Biochemist: A lone tyrosine stands on a strand in this site on HPr, a bacterial phosphocarrier protein, here from Anaerolineaceae.

The target sequence is: MKELNIYLNNQSGLHARPAKNFVNFVKEYSSDIAVLHGGKKANGKSLISILTLGVESGSTIKIEITGEDEEAAFSSLKESIEKGLLGE

The starting nanobody is: QVQLQESGGGLVQAGGSLRLSCAASGSTSSIKVTGWYRQAPGKEREFVAGILRNGVTDYADSVKGRFTISRDNAKNTVYLQMNSLKPEDTAVYYCAVDTRDSPKYYYFNDDSRNYWGQGTQVTVSS

In silico complex, binder last:
Amino acid sequence: MKELNIYLNNQSGLHARPAKNFVNFVKEYSSDIAVLHGGKKANGKSLISILTLGVESGSTIKIEITGEDEEAAFSSLKESIEKGLLGE
Amino acid sequence: QVQLQESGGGLVQAGGSLRLSCAASGSTSSIKVTGWYRQAPGKEREFVAGILRNGVTDYADSVKGRFTISRDNAKNTVYLQMNSLKPEDTAVYYCAVDTRDSPKYYYFNDDSRNYWGQGTQVTVSS
Repeated sequence: MKELNIYLNNQSGLHARPAKNFVNFVKEYSSDIAVLHGGKKANGKSLISILTLGVESGSTIKIEITGEDEEAAFSSLKESIEKGLLGE
Repeated sequence: QVQLQESGGGLVQAGGSLRLSCAASGSTSSIKVTGWYRQAPGKEREFVAGILRNGVTDYADSVKGRFTISRDNAKNTVYLQMNSLKPEDTAVYYCAVDTRDSPKYYYFNDDSRNYWGQGTQVTVSS
């Protein structure tokens, strides 16, 4: 299992467009993706699950990645977030 | 350049407490995040706790509710208060900081920090 503990300082947190971009990105990997915030756990490949989590800017989240391609998914997700996956 | 010096390690019985200190010197105004990490023999180094410049903190699940990270800006020192210690907390504890820009996000558990202390041993006996 790979983990990212990340503080979000983007404009919209994980609402609307950032949530859609995140879900579309992680769906390309076979690994299970979970997003944890405020004691809740969301399926990272489910847009409704992510939106229900209610992640705002200034939040800390944990992303758990588990599967055969977990190393590739972890590295690619981290790089993509750095390059603007979650927007401004 | 940032220099880090850890202190406060030692031998303690299970259930006891210790407070670790990480004193920073040099270009301390450039520090964006400070973290505590630990490495037990034969294991990979793992994240324990972190504090951002803006005061936001995060913890590894294994230490939540038992450990508290705090900062004294006047002394350029970050503390790790460790309560309810268990034998599995036995490790060398490292302080690390990152001075590089990350304008939209900060990773608490990034173990590629650019400045590290030398470590302090914590041993918890049963």

How do they meet?

Structural biologist: The nanobody's CDR3 loop pairs backbone to backbone with that strand, while CDR2 rests against the tyrosine, Tyr7. Numbering runs sequentially along each chain, not by an antibody scheme. All structures and binding outcomes here come from evaluating computer models, not from measurement.

Biochemist: Is binding worse or better with nanobody tyrosine 105 to phenylalanine, in CDR3?

Structural biologist: Neither, by prediction. The ring keeps the target's Ile6 and Ile81 and adds Leu8, Asn10 and Leu86, but binder Lys104 loses its salt bridge to target Glu88. These may cancel out. The baseline, our best design so far, stays.

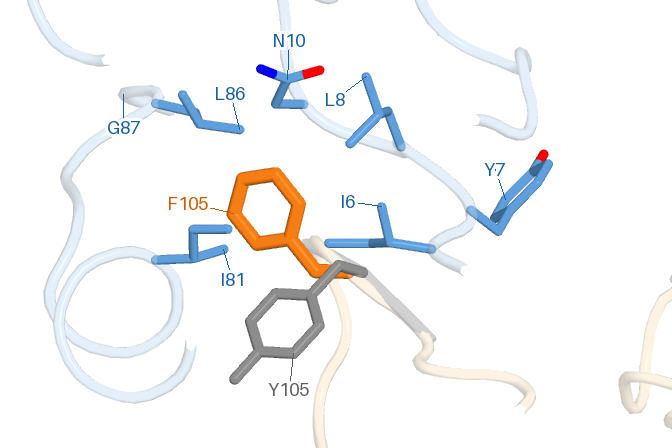
Tyrosine 105 to phenylalanine near target Ile6, Leu8 and Ile81, with the old side chain gray, the new orange and the target blue. Each close-up shows one of several predicted models, with close polar atoms joined by dashes; only those that persist from model to model count as bonds in the text.

Biochemist: Verdict on tyrosine 106 to proline, next door?

Structural biologist: Predicted to be very detrimental. Tyr106 lies against target Tyr7 and hydrogen-bonds to it through the backbone. Proline has no amide hydrogen and probably disrupts that pairing; no reliable binding pose emerges.

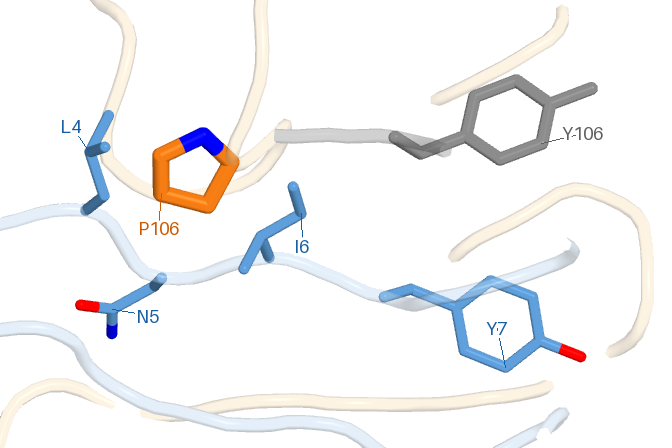
Tyrosine 106 to proline, overlaid on the earlier pose beside target Ile6 and Tyr7.

Biochemist: With asparagine 54 to isoleucine in CDR2 and phenylalanine 108 to tyrosine in CDR3, would the binder hold more firmly?

Structural biologist: No, far less firmly in the model, and its placement becomes uncertain. Isoleucine cannot reproduce Asn54's side-chain hydrogen bond to target Tyr7, and tyrosine adds a hydroxyl where Phe108 meets target Asn5 and Thr60. Either could be responsible.

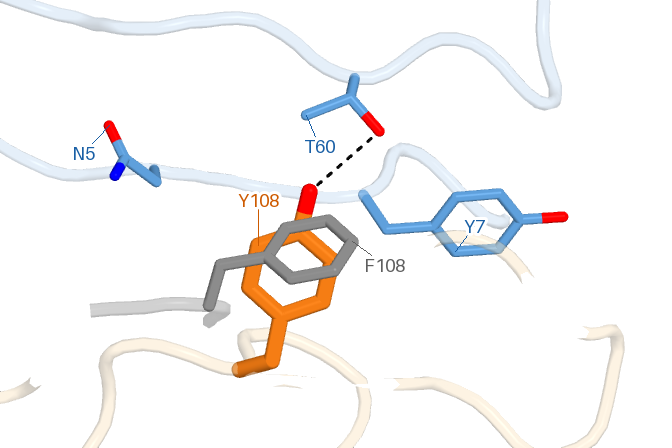
Phenylalanine 108 to tyrosine, with target Asn5, Tyr7 and Thr60.

Biochemist: Worse or better with leucine 52 to methionine, in CDR2?

Structural biologist: Predicted worse. Leu52 nestles against target Tyr7, and a longer, more flexible chain may support that ring less well, though the variant's pose is too uncertain to tell.

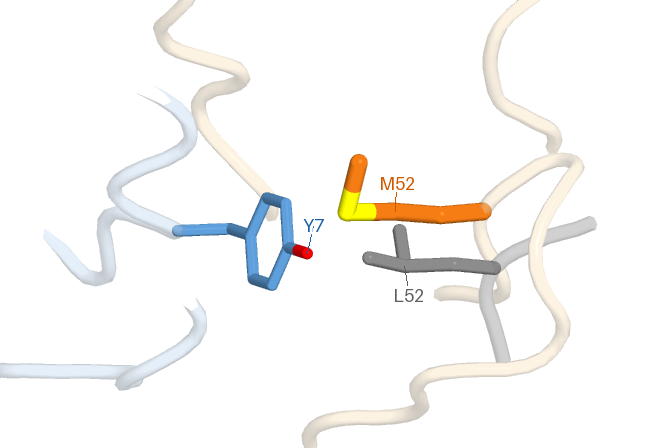
Leucine 52 to methionine, beside target Tyr7.

Biochemist: Verdict on tyrosine 59 to asparagine, also in CDR2?

Structural biologist: Neutral, as computed. The tyrosine only grazes target Asn5 and the asparagine makes no lasting contact, so little seems at stake.

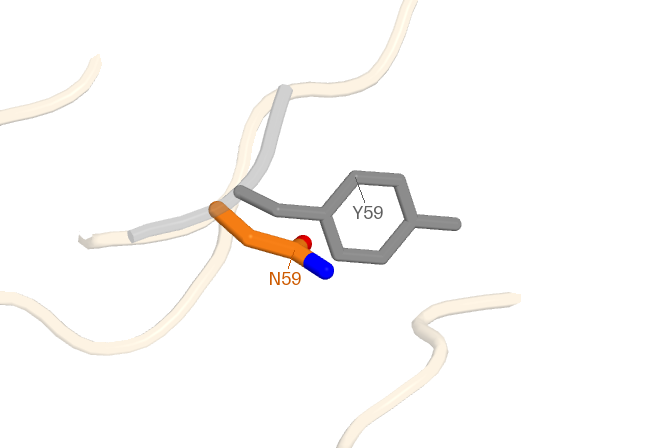
Tyrosine 59 to asparagine, with no target residue close enough to draw.

Biochemist: Would tyrosine 105 to lysine with phenylalanine 108 to arginine tighten the hold?

Structural biologist: No, the predicted hold is much weaker, with no trustworthy pose. Positive charges replace rings that covered the target's Ile6 and Ile81, and its Asn5 and Thr60. Burying charge is costly, but this step cannot apportion blame.

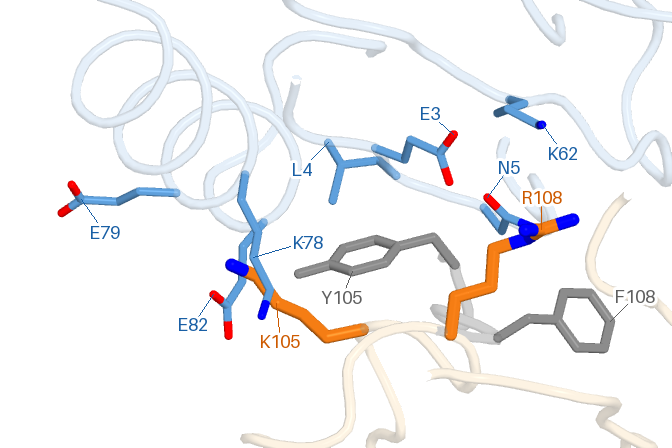
Tyrosine 105 to lysine and phenylalanine 108 to arginine, overlaid on the earlier pose with target Asn5, Lys62 and Lys78.

Biochemist: Worse or better with asparagine 54 to arginine and, in CDR3, tyrosine 107 to phenylalanine?

Structural biologist: Better by prediction, and this becomes the baseline. Arg54 keeps the hydrogen bond to target Tyr7 and also leans against it. Phe107 gives up a hydrogen bond to the backbone of target Lys78, but keeps touching that residue, Leu4 and Ile6, and adds Ile81 and Glu82. A plain ring may suit this largely greasy patch between strand and helix, though either mutation could supply the gain.

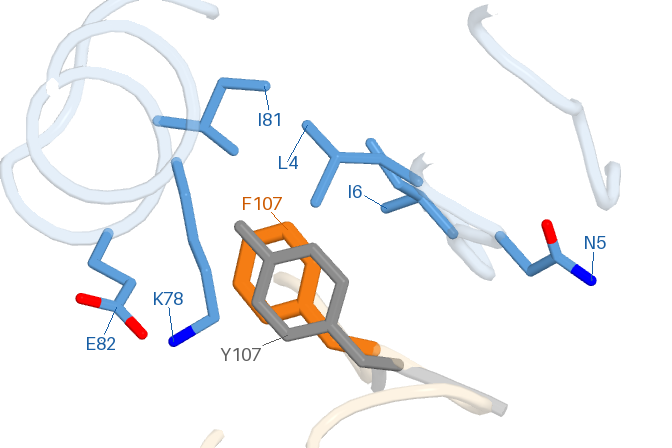
Tyrosine 107 to phenylalanine, among target Leu4, Ile6, Lys78, Ile81 and Glu82.

Biochemist: Verdict on asparagine 109 to lysine, further along CDR3?

Structural biologist: Strongly detrimental in the prediction. Asn109 hydrogen-bonds to the target backbone at Glu3 and Asn5 and touches Leu4. Lysine presumably cannot mimic that short amide, and the model finds no convincing pose.

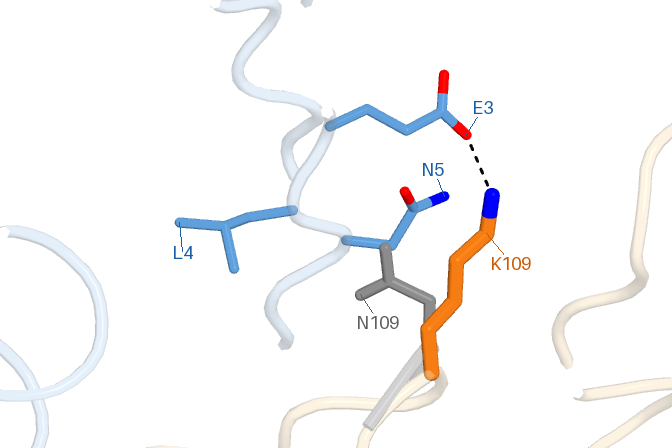
Asparagine 109 to lysine, near target Glu3, Leu4 and Asn5.

Biochemist: Would the binder hold more firmly with aspartate 58 to asparagine, in CDR2?

Structural biologist: Yes, it is predicted to, so the baseline takes this mutation. Asn58 retains the hydrogen bond to target Asn5 and now packs against it too, although binder Arg54 loses its bond to Tyr7. A neutral amide is probably easier to bury here than a carboxylate.

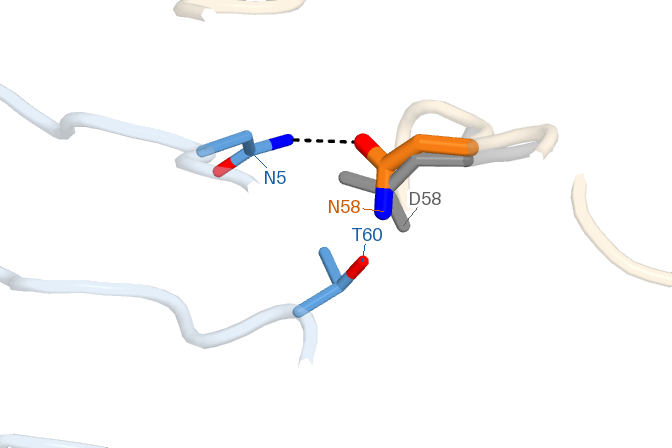
Aspartate 58 to asparagine, with target Asn5 and Thr60.

Biochemist: Worse or better with tyrosine 105 to tryptophan and phenylalanine 108 to leucine?

Structural biologist: Much worse, as modelled. In this baseline, Tyr105 touches target Leu8, Asn10, Ile81 and Leu86 and hydrogen-bonds to the backbone of Leu86 and Gly87; tryptophan keeps only Leu8 and Ile81. Leu108 preserves the backbone pairing but loses target Thr60. Binder Asn58 and Pro103 also lose hydrogen bonds, and Tyr106 its packing on Tyr7, suggesting that one or both mutations unseat the loop.

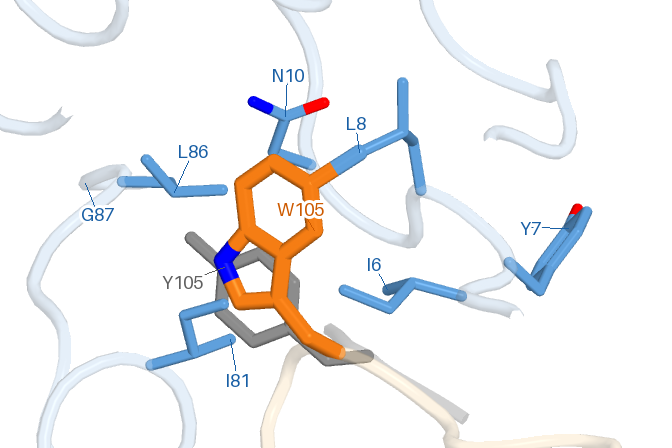
Tyrosine 105 to tryptophan, near target Leu8, Ile81, Leu86 and Gly87.

Biochemist: Verdict on tyrosine 105 to alanine with tyrosine 106 to isoleucine?

Structural biologist: Predicted beneficial, and both enter the baseline. Ala105 merely brushes the target, Ile106 keeps the backbone bonding and packing with target Tyr7, and binder Arg54 regains its hydrogen bond there. Isoleucine favors strand geometry, which might help, but the contacts don't really explain the gain or show which mutation earns it.

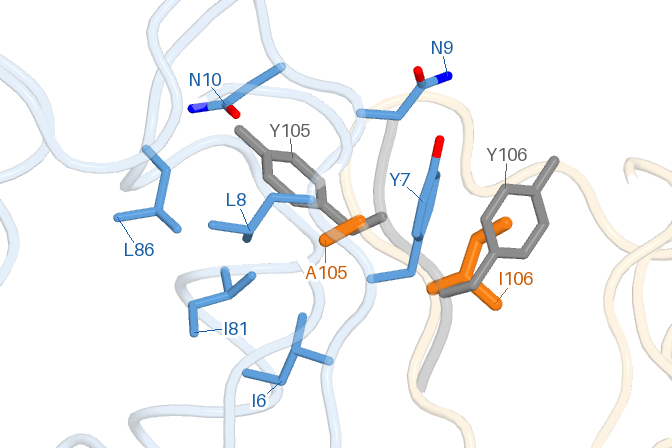
Tyrosine 105 to alanine and tyrosine 106 to isoleucine, near target Ile6, Tyr7 and Ile81.

Biochemist: Would aspartate 111 to serine, in CDR3, give a firmer hold?

Structural biologist: No, the expected hold is about as firm as before. Neither side chain engages the target consistently.

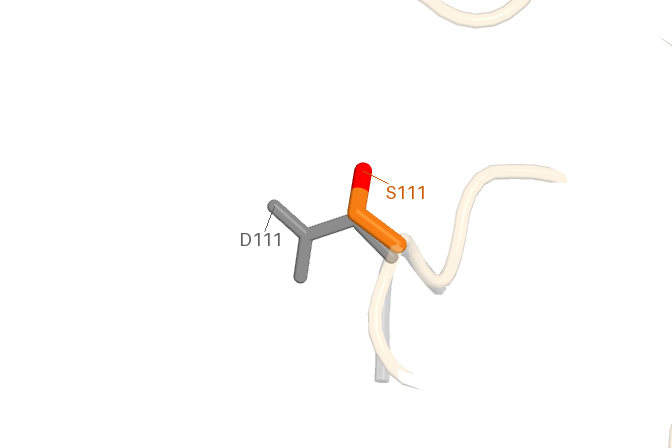
Aspartate 111 to serine, with no target residue within drawing range.

Biochemist: Worse or better with isoleucine 106 to proline and phenylalanine 107 to tyrosine?

Structural biologist: Far worse by prediction, without a dependable pose. Tyrosine at 107 was compatible with the starting interface, whereas proline at 106 was damaging alone. I suspect broken backbone pairing with target Tyr7 again.

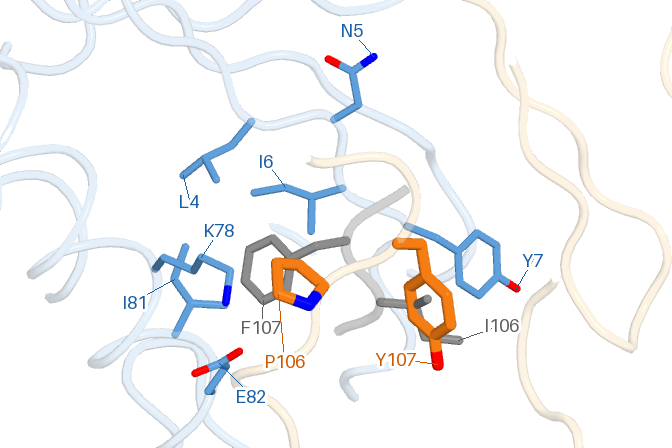
Isoleucine 106 to proline and phenylalanine 107 to tyrosine, overlaid on the earlier pose with target Ile6, Tyr7 and Ile81.

Biochemist: Verdict on alanine 105 to valine?

Structural biologist: Computed as neutral, so alanine stays. Valine makes fuller contact with target Ile6 and Ile81, but extra packing here apparently buys little.

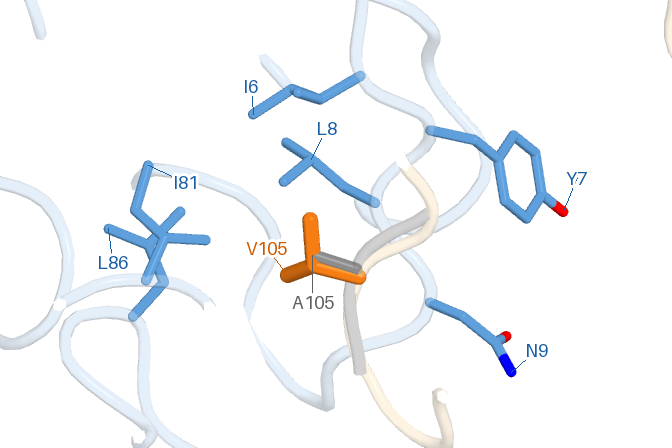
Alanine 105 to valine, near target Ile6 and Ile81.

Biochemist: Would phenylalanine 108 to arginine, on its own, strengthen the hold?

Structural biologist: No, the model weakens it greatly and cannot place the binder reliably. Phe108 pairs with the backbone of target Asn5 and covers Asn5, Tyr7 and Thr60, an uncharged surface that probably suits arginine poorly. This mutation might suffice to explain the earlier loss with lysine 105.

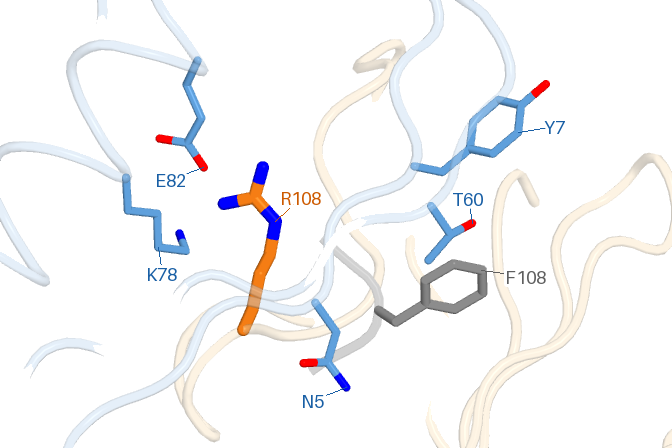
Phenylalanine 108 to arginine, overlaid on the earlier pose with target Asn5, Tyr7 and Thr60.

Biochemist: Worse or better with proline 103 to serine, in CDR3?

Structural biologist: Neither; predicted binding is about unchanged. The backbone hydrogen bond to target Asn9 goes, and serine just skims Ile81 and Glu82. Binder Lys104 trades its Glu88 salt bridge for packing against Asn9, so this end seems adaptable.

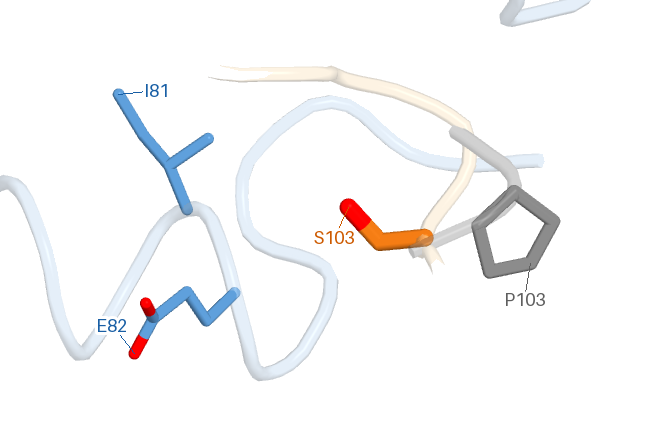
Proline 103 to serine, with target Ile81 and Glu82.

Biochemist: Which design comes out best?

Structural biologist: The baseline carrying Arg54, Asn58, Ala105, Ile106 and Phe107. It is predicted to bind far better than the start, with a confidently modelled interface.

Its sequence is: QVQLQESGGGLVQAGGSLRLSCAASGSTSSIKVTGWYRQAPGKEREFVAGILRRGVTNYADSVKGRFTISRDNAKNTVYLQMNSLKPEDTAVYYCAVDTRDSPKAIFFNDDSRNYWGQGTQVTVSS

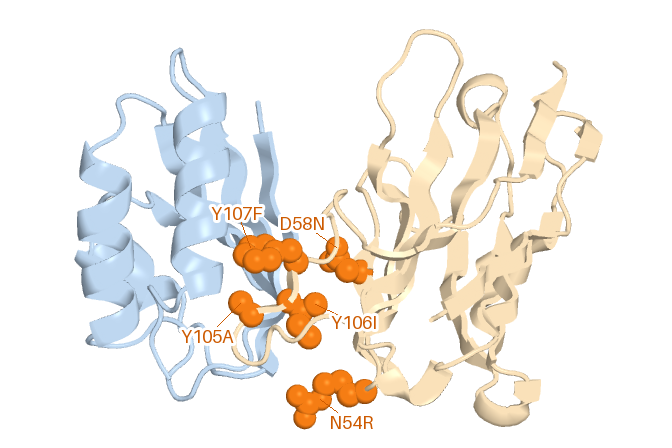
The final complex, with the target pale blue, the binder pale orange and the changed side chains as orange spheres.

Biochemist: What does this target want from a binder?

Structural biologist: The predictions favor a CDR3 that pairs with the target backbone through binder positions 104, 106 and 108. They favor phenylalanine at 108 across the strand and a short amide at 109 to bond with its backbone. The best design also has isoleucine at 106 and phenylalanine at 107, against target Leu4, Ile6 and Ile81, though neither is isolated as an improvement. Position 105 can be small.

In CDR2, the models favor neutral Asn58 against target Asn5, and surround Tyr7 with Leu52, Val56 and the hydrogen-bonding Arg54. Binder Asp61, Lys104 and Asp110 form salt bridges to target Lys62, Glu88 and Lys78, although the Glu88 bridge looks dispensable.

The predictions argue against proline at 106, arginine at 108, lysine at 109 and methionine at 52. Every variant that replaces Phe108 fares much worse in the models, so that ring is worth keeping.